The target is a YwqK family antitoxin of a toxin-antitoxin system from a Chitinophagaceae bacterium.

Target sequence: MKIISFFVAISMLFITGCQQQKVNDKIIASSFIDSIIKKSDSSYEKAYYRSDFVTAQYYVNKKDSTLCQLMKDSADNIRQVIITKKDTRIFYGSYYTNGQIQADLPLDAFGQYHGTGKFYYEDGSLQSTGNYTHGFKTGTWKVYDEKGKETATDNFDQNGNLMPQKMP

Starting minibinder sequence: MEVTEEKIEEMVEKLVEVLAAEGLDREEIADIVADSVREAVEESEDPEELTIYGAELVVKRLKSYGFRMDAELYFAVLNALYLVMRQ

A model of the two together, with the target as the first chain:
Amino acid sequence: MKIISFFVAISMLFITGCQQQKVNDKIIASSFIDSIIKKSDSSYEKAYYRSDFVTAQYYVNKKDSTLCQLMKDSADNIRQVIITKKDTRIFYGSYYTNGQIQADLPLDAFGQYHGTGKFYYEDGSLQSTGNYTHGFKTGTWKVYDEKGKETATDNFDQNGNLMPQKMP
Amino acid sequence: MEVTEEKIEEMVEKLVEVLAAEGLDREEIADIVADSVREAVEESEDPEELTIYGAELVVKRLKSYGFRMDAELYFAVLNALYLVMRQ
């Protein structure tokens, strides 16, 4: 009984895992994520059946309280990577199903978005960029089409509120 | 999961705040966000699941009502829930 279920599960994971493993390996191979995973001393998996993310793979380093979470969809694509240290986010990455980065969002010491944020189209071209200050958009945000042409500019005040545009 | 009414109200207020900052109308979204948060609380088993599923549900529900939701709005919602649930 266990042997039969095990073989069926292994066959399905092997077929899907081979194709998706190449894309996932590319995400993991980034030098920061790779270094965190290699330093881990244990790992486990958790299921999430109510969201687009079906499973999460966790890598733990108990010596420095680092946790790396790989959030995967039902097709085993890594869609988010979240790294915390002492329960505070220090890295956050979001990915399309083809492994291209969707959102590159720097964090402050409290795990809030802070610094230059970048959003990308699925082909890797820049979709928008601007500044975050302690969780909120501030200053000028530029939006681009897939050909790289700037199509919009949004301005945010220090509280993260979209400012009215001055129109002729 | 078990979440106080006060925490639910904090989640809703923070989400409405960040969405309104991106230009969505507070009066149009308030009840949608509140209903979505309460559903996510009921169906989630712990704060981490609530953060992830809650952000997904809020965005999906707003999309179903015709609001334009992009990646930037999704990440604003997710970040707001992350901060509120850390308390």

All structures and outcomes here are computed rather than measured, with effects on binding inferred from the modelled complexes.

The first variant combines E43S, A71S and Y82R, and is predicted to be severely damaging. In the starting design, the binder's E43, in helix 2, hydrogen-bonds to the target's R50 through a backbone contact. In helix 4, A71 rests against the target's F119, while Y82 lies along its R89 and G111 and hydrogen-bonds to the R89 backbone. The variant cannot be placed reliably on the target. An arginine beside the target's R89 could be repelled, but the changes cannot be judged separately.

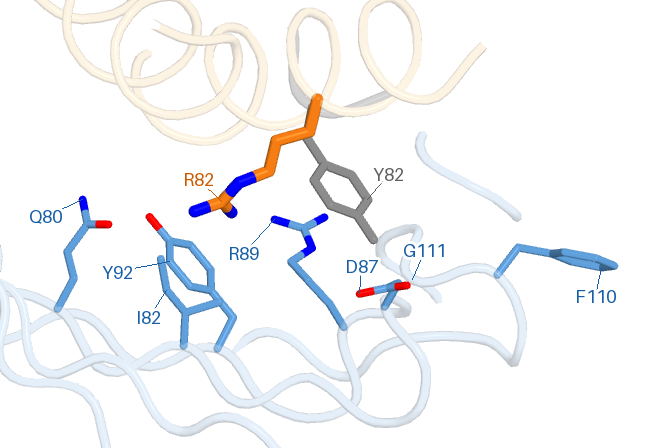
Y82R near the target's R89, F110 and G111, with the variant laid onto the earlier pose, the old side chain gray, the new one orange and target residues blue. Each close-up shows one of several predicted models, with close polar atoms joined by dashes; only those that persist from model to model count as bonds in the text.

With N79D and R86Q, both in helix 4, the binder ranks worse than the starting design. N79 hydrogen-bonds to the target's R89 and leans on its Y113; D79 forms a salt bridge with the former and adds a hydrogen bond to the latter. Q86, however, loses the arginine's hydrogen bond to the backbone of the target's D87. Other contacts also lapse, including the salt bridge from the binder's K60 to the target's D52. A new charge pair evidently does not guarantee a better predicted interface.

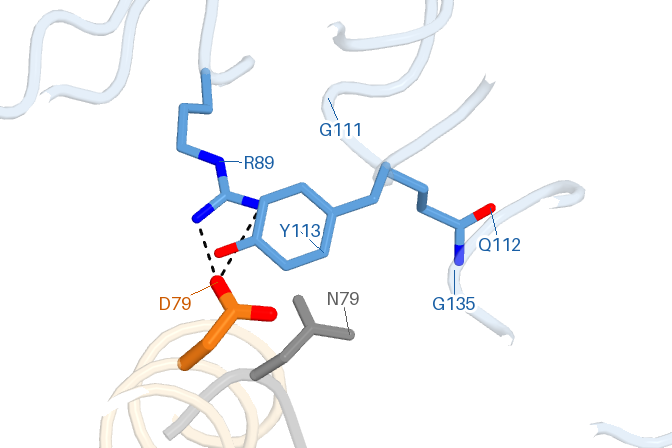
N79D with the target's R89, Q112 and Y113.

The combination of V16I, A76Q and R86K is predicted to be advantageous and becomes the best design so far. Position 16, in helix 1, makes no lasting target contact with either side chain. In helix 4, Q76 reaches beyond the alanine to hydrogen-bond with the target's Y132, and K86 keeps the bond to the target's D87 backbone while adding one to T88. These polar contacts plausibly outweigh the lost contact between the binder's A71 and the target's F119, although no single change can take the credit.

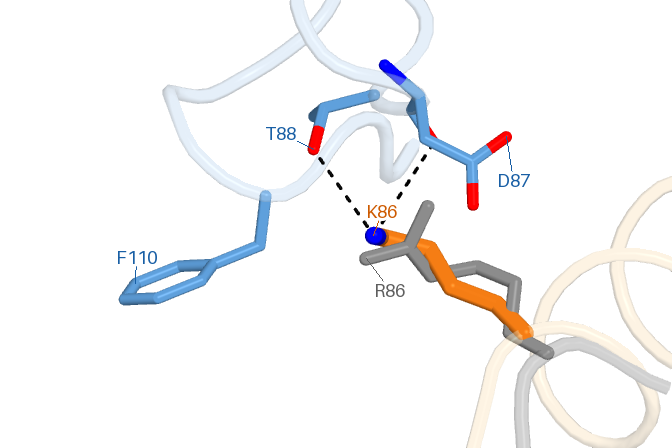
R86K with the target's D87, T88 and F110.

Y82F, made on this new background, is predicted to be deleterious. The phenylalanine still lies against the target's R89 but has no hydroxyl with which to bond to its backbone. Since only that group is removed, the hydrogen bond appears to be a useful anchor for helix 4.

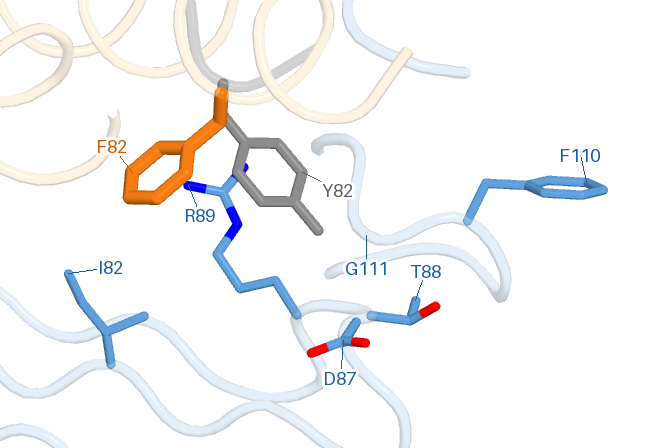
Y82F with the target's R89, F110 and G111.

A variant carrying D46F, F75L and N79Y ranks far worse. Before the changes, the binder's loop residue D46 pairs with the target's K46, F75 fills a site formed by target residues including Y92, A103, L105 and F119, and N79 hydrogen-bonds to the target's R89. Afterwards, no dependable binding arrangement is predicted. A bulky tyrosine might crowd the space that suits the asparagine, but the cause remains unresolved.

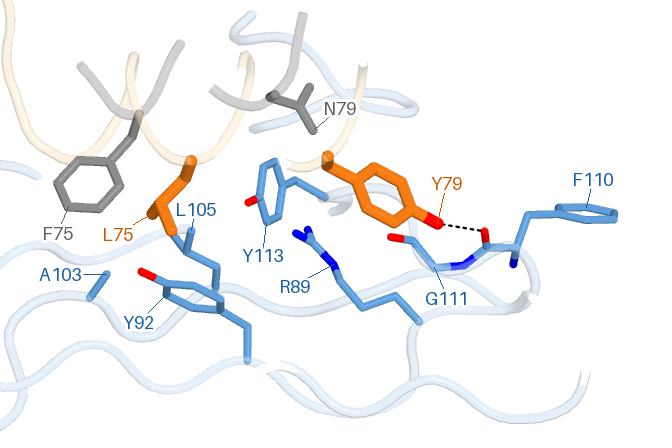
F75L and N79Y with the target's R89, Y92, L105 and Y113.

E56R, in helix 3, is predicted to be neutral and is not kept. The glutamate hydrogen-bonds to the target's S51 and D52 backbone, but sits close to the like charge of D52. Arginine might seem a natural partner for that aspartate, yet it only grazes the target's D52 and V54, and the binder's K60 loses its own salt bridge there. Relief of the repulsion may simply offset the lost bonds.

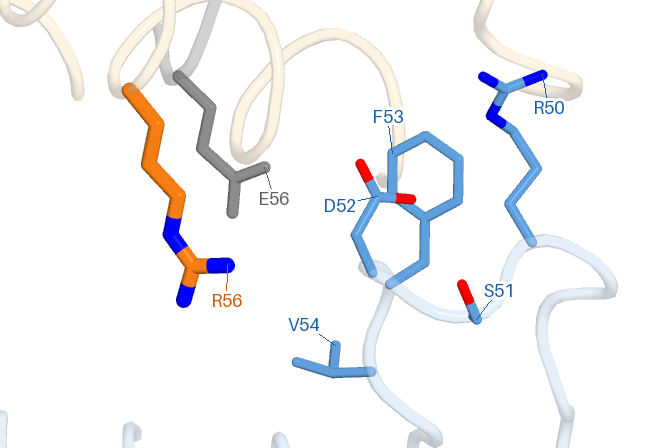
E56R with the target's S51, D52 and V54.

The loop change M69V ranks better and is carried forward. Neither side chain is in sustained contact with the target. Elsewhere, the binder's Y53 and A71 gain contacts with the target's S51 and Q127, respectively, while its L83 leaves the target's Q112. The contacts offer no direct explanation; the β-branched valine may alter how the loop positions helix 4.

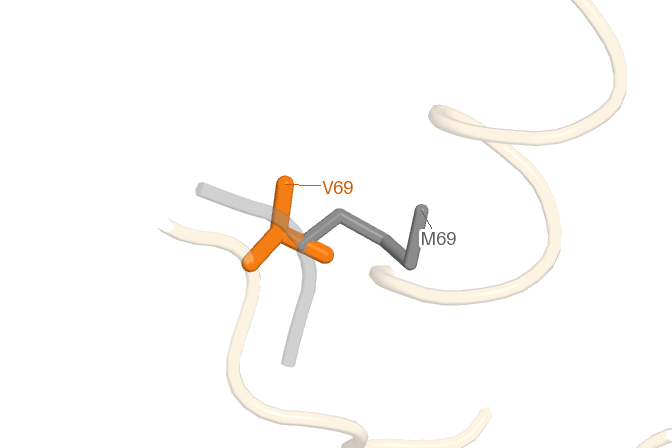
M69V, with no target residue near enough to be drawn.

Together, E22K and E43G are predicted to be harmful. E22, in helix 1, forms a salt bridge with the target's K137 and touches its F156, whereas K22 sets one positive charge beside another. E43, which in the best design so far forms a salt bridge with the target's R50, becomes a glycine that hardly reaches it. Each change removes an acid facing a basic target residue, and glycine may also loosen helix 2, so either could be responsible.

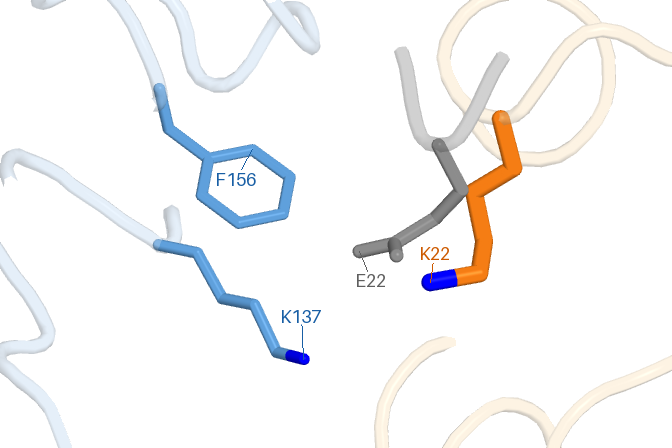
E22K with the target's K137 and F156.

The variant with K60D, D70Y and Y74L is predicted to be strongly deleterious. K60, in helix 3, normally pairs with the target's D52, the loop residue D70 brushes its K137, and Y74, in helix 4, hydrogen-bonds to its Q80. The modelled position of the variant is too uncertain to read new contacts from. In the earlier arrangement, D60 would face another aspartate and L74 could form no side-chain hydrogen bond, and both may contribute.

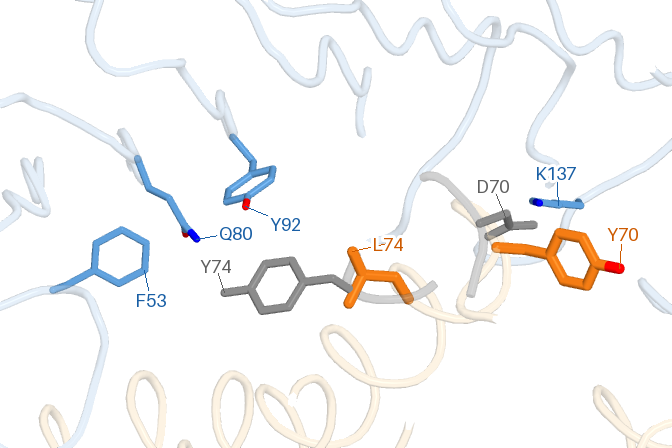
Y74L and D70Y near the target's F53, Q80, Y92 and K137, with the variant laid onto the earlier pose.

Pairing Y53Q with Q76V ranks the binder far worse. In helix 3, the ring of Y53 covers the target's R50 and S51, while the glutamine touches Y48 and S51 but leaves R50. Valine at 76 is short and nonpolar, and loses both the hydrogen bond and the close contact with the target's Y132. The binder's E22 also slips away from the target's F156. The result is consistent with a need for the tyrosine, the glutamine or both.

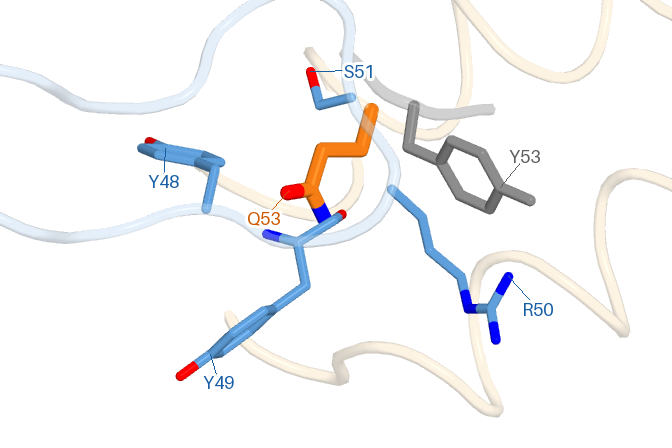
Y53Q with the target's Y48, R50 and S51.

L24F is predicted to be harmless, with no gain that would justify keeping it. This loop position stays clear of the target with either side chain, so the added ring has no evident partner there.

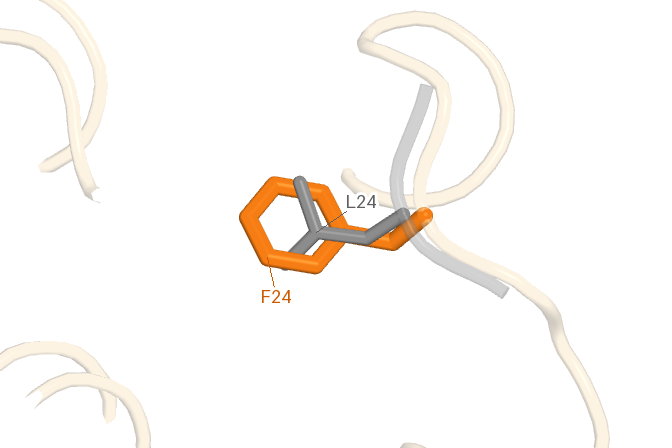
L24F, with no target residue within drawing range.

The change D46E is predicted to be tolerated and leaves the best design so far as it is. The longer acid preserves the salt bridge to the target's K46 and fits more closely against that lysine. Elsewhere, the binder's L83 regains the target's Q112 while its Y53 loses the target's S51. The charge pair seems indifferent to the extra methylene group.

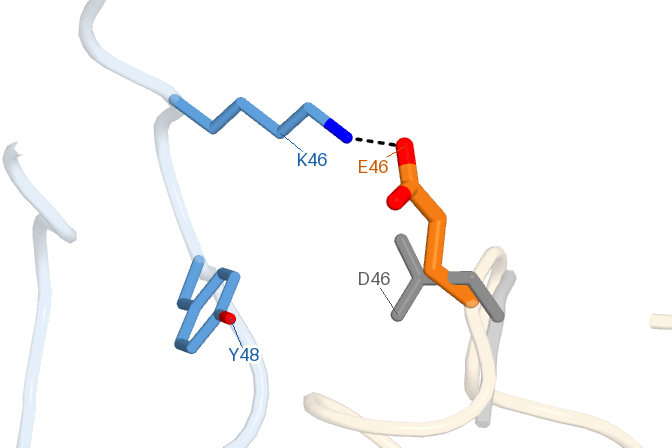
D46E with the target's K46 and Y48.

D70Y and F75H together rank worse. Position 70 remains peripheral, trading a glancing contact with the target's K137 for one with Q127. H75 occupies much of the phenylalanine's site and adds hydrogen bonds to the target's Y92 and S94. Burying a polar ring against the target's A103, L105 and F119 may cost more than those bonds return, although the tyrosine at 70 could equally be at fault.

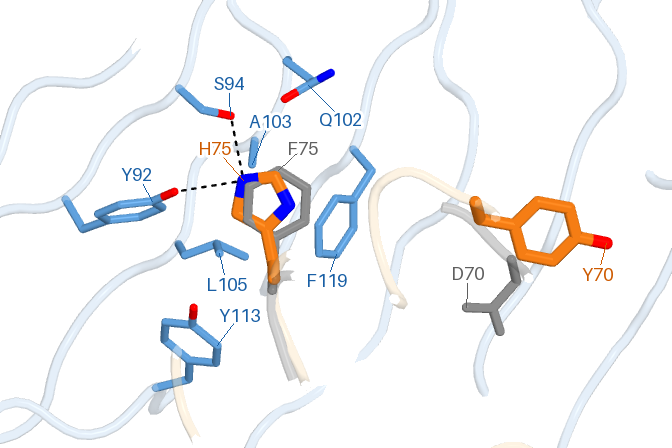
F75H and D70Y with the target's Y92, S94, L105 and F119.

On its own, F75A is predicted to be beneficial, and it joins the best design so far. Alanine gives up the ring's contacts with the target's Y92, S94, Q102, A103 and L105, but still touches Y113 and F119 and keeps the backbone hydrogen bond to Y113. The binder's E49 gains a salt bridge to the target's K46, and its A71 moves against the target's Q102. One inference is that a small residue lets helix 4 settle more comfortably. This would fit the poor showing of the leucine and histidine variants, though both carried other changes.

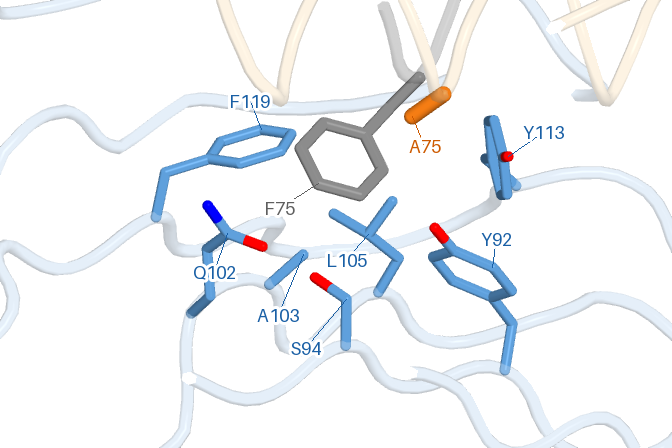
F75A with the target's Y92, L105, Y113 and F119.

Y74W ranks about level with the best design so far and is set aside. Tryptophan retains the hydrogen bond to the target's Q80, adds one to Y92 and lies against F53. Meanwhile, the binder's E49 loses its salt bridge to the target's K46, and its K86 exchanges the target's D87 backbone for T88. The local gains may be cancelled by the adjustments needed to house a larger ring.

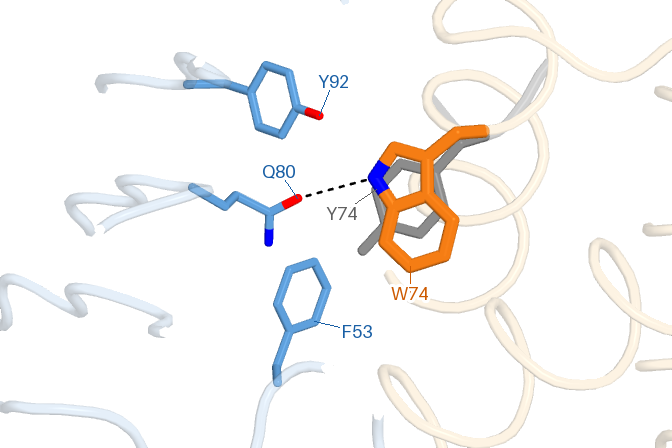
Y74W with the target's F53, Q80 and Y92.

Combining D46K with Y74Q is predicted to be helpful, and both changes are kept. Each weakens its own contacts: the binder's new lysine gives up the salt bridge to the target's K46 and only skims Y44, while Q74 makes faint contact with the target's Q80, Y92 and S94. The interface shifts, however. In helix 2, E39 forms a salt bridge with the target's R50 and E43 gains a backbone hydrogen bond with the target's K46, while the binder's A21 and E22 lose contacts with the target's N161, L162 and K137. The benefit may come from this repositioning, but cannot be assigned to either change alone.

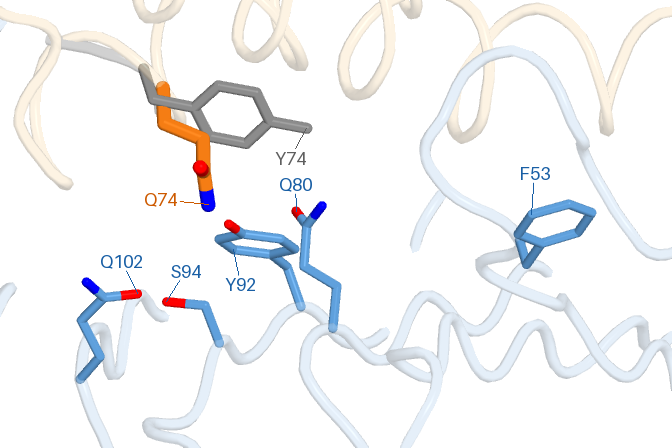
Y74Q with the target's Q80, Y92 and S94.

This variant is the best design overall. It carries V16I, D46K, M69V, Y74Q, F75A, A76Q and R86K, ranks far better than the starting design, and has a confidently predicted interface.

Final sequence: MEVTEEKIEEMVEKLIEVLAAEGLDREEIADIVADSVREAVEESEKPEELTIYGAELVVKRLKSYGFRVDAELQAQVLNALYLVMKQ

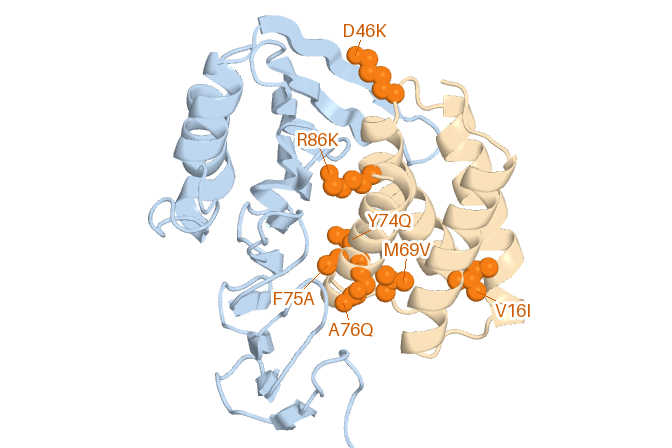
The whole final complex, with the target pale blue, the binder pale orange and side chains that differ from the start as orange spheres.

The predictions favor a binder that holds this target mainly through helices 3 and 4, supported by helix 2. The clearest preferences in helix 4 are alanine over phenylalanine at 75, against the target's Y113, and tyrosine at 82, whose hydroxyl reaches the target's R89 backbone. Around them, the best model uses a small A71 against the target's F119, a nonpolar L78 against its I82 and Y92, and the hydrogen-bonding N79 and K86 toward its R89, Q112 and T88. Glutamine at 74 and 76 is favored only as part of combined changes, whereas valine at 69 helps by itself without touching the target.

The target's basic residues are best met by acids: the binder's E39 and E43 face R50, E49 faces K46, and E72 faces K137. In helix 3, the nonpolar I52 lies against the target's M71 and I82, and the aromatic Y53 against its Y48. The predictions argue against removing the hydroxyl at 82 and, less certainly, against stripping the acids at 22 and 43, making position 60 acidic, or putting a bulky residue at 79. They also discourage enlarging side chains merely to add contacts, since a looser local fit can accompany a better predicted complex.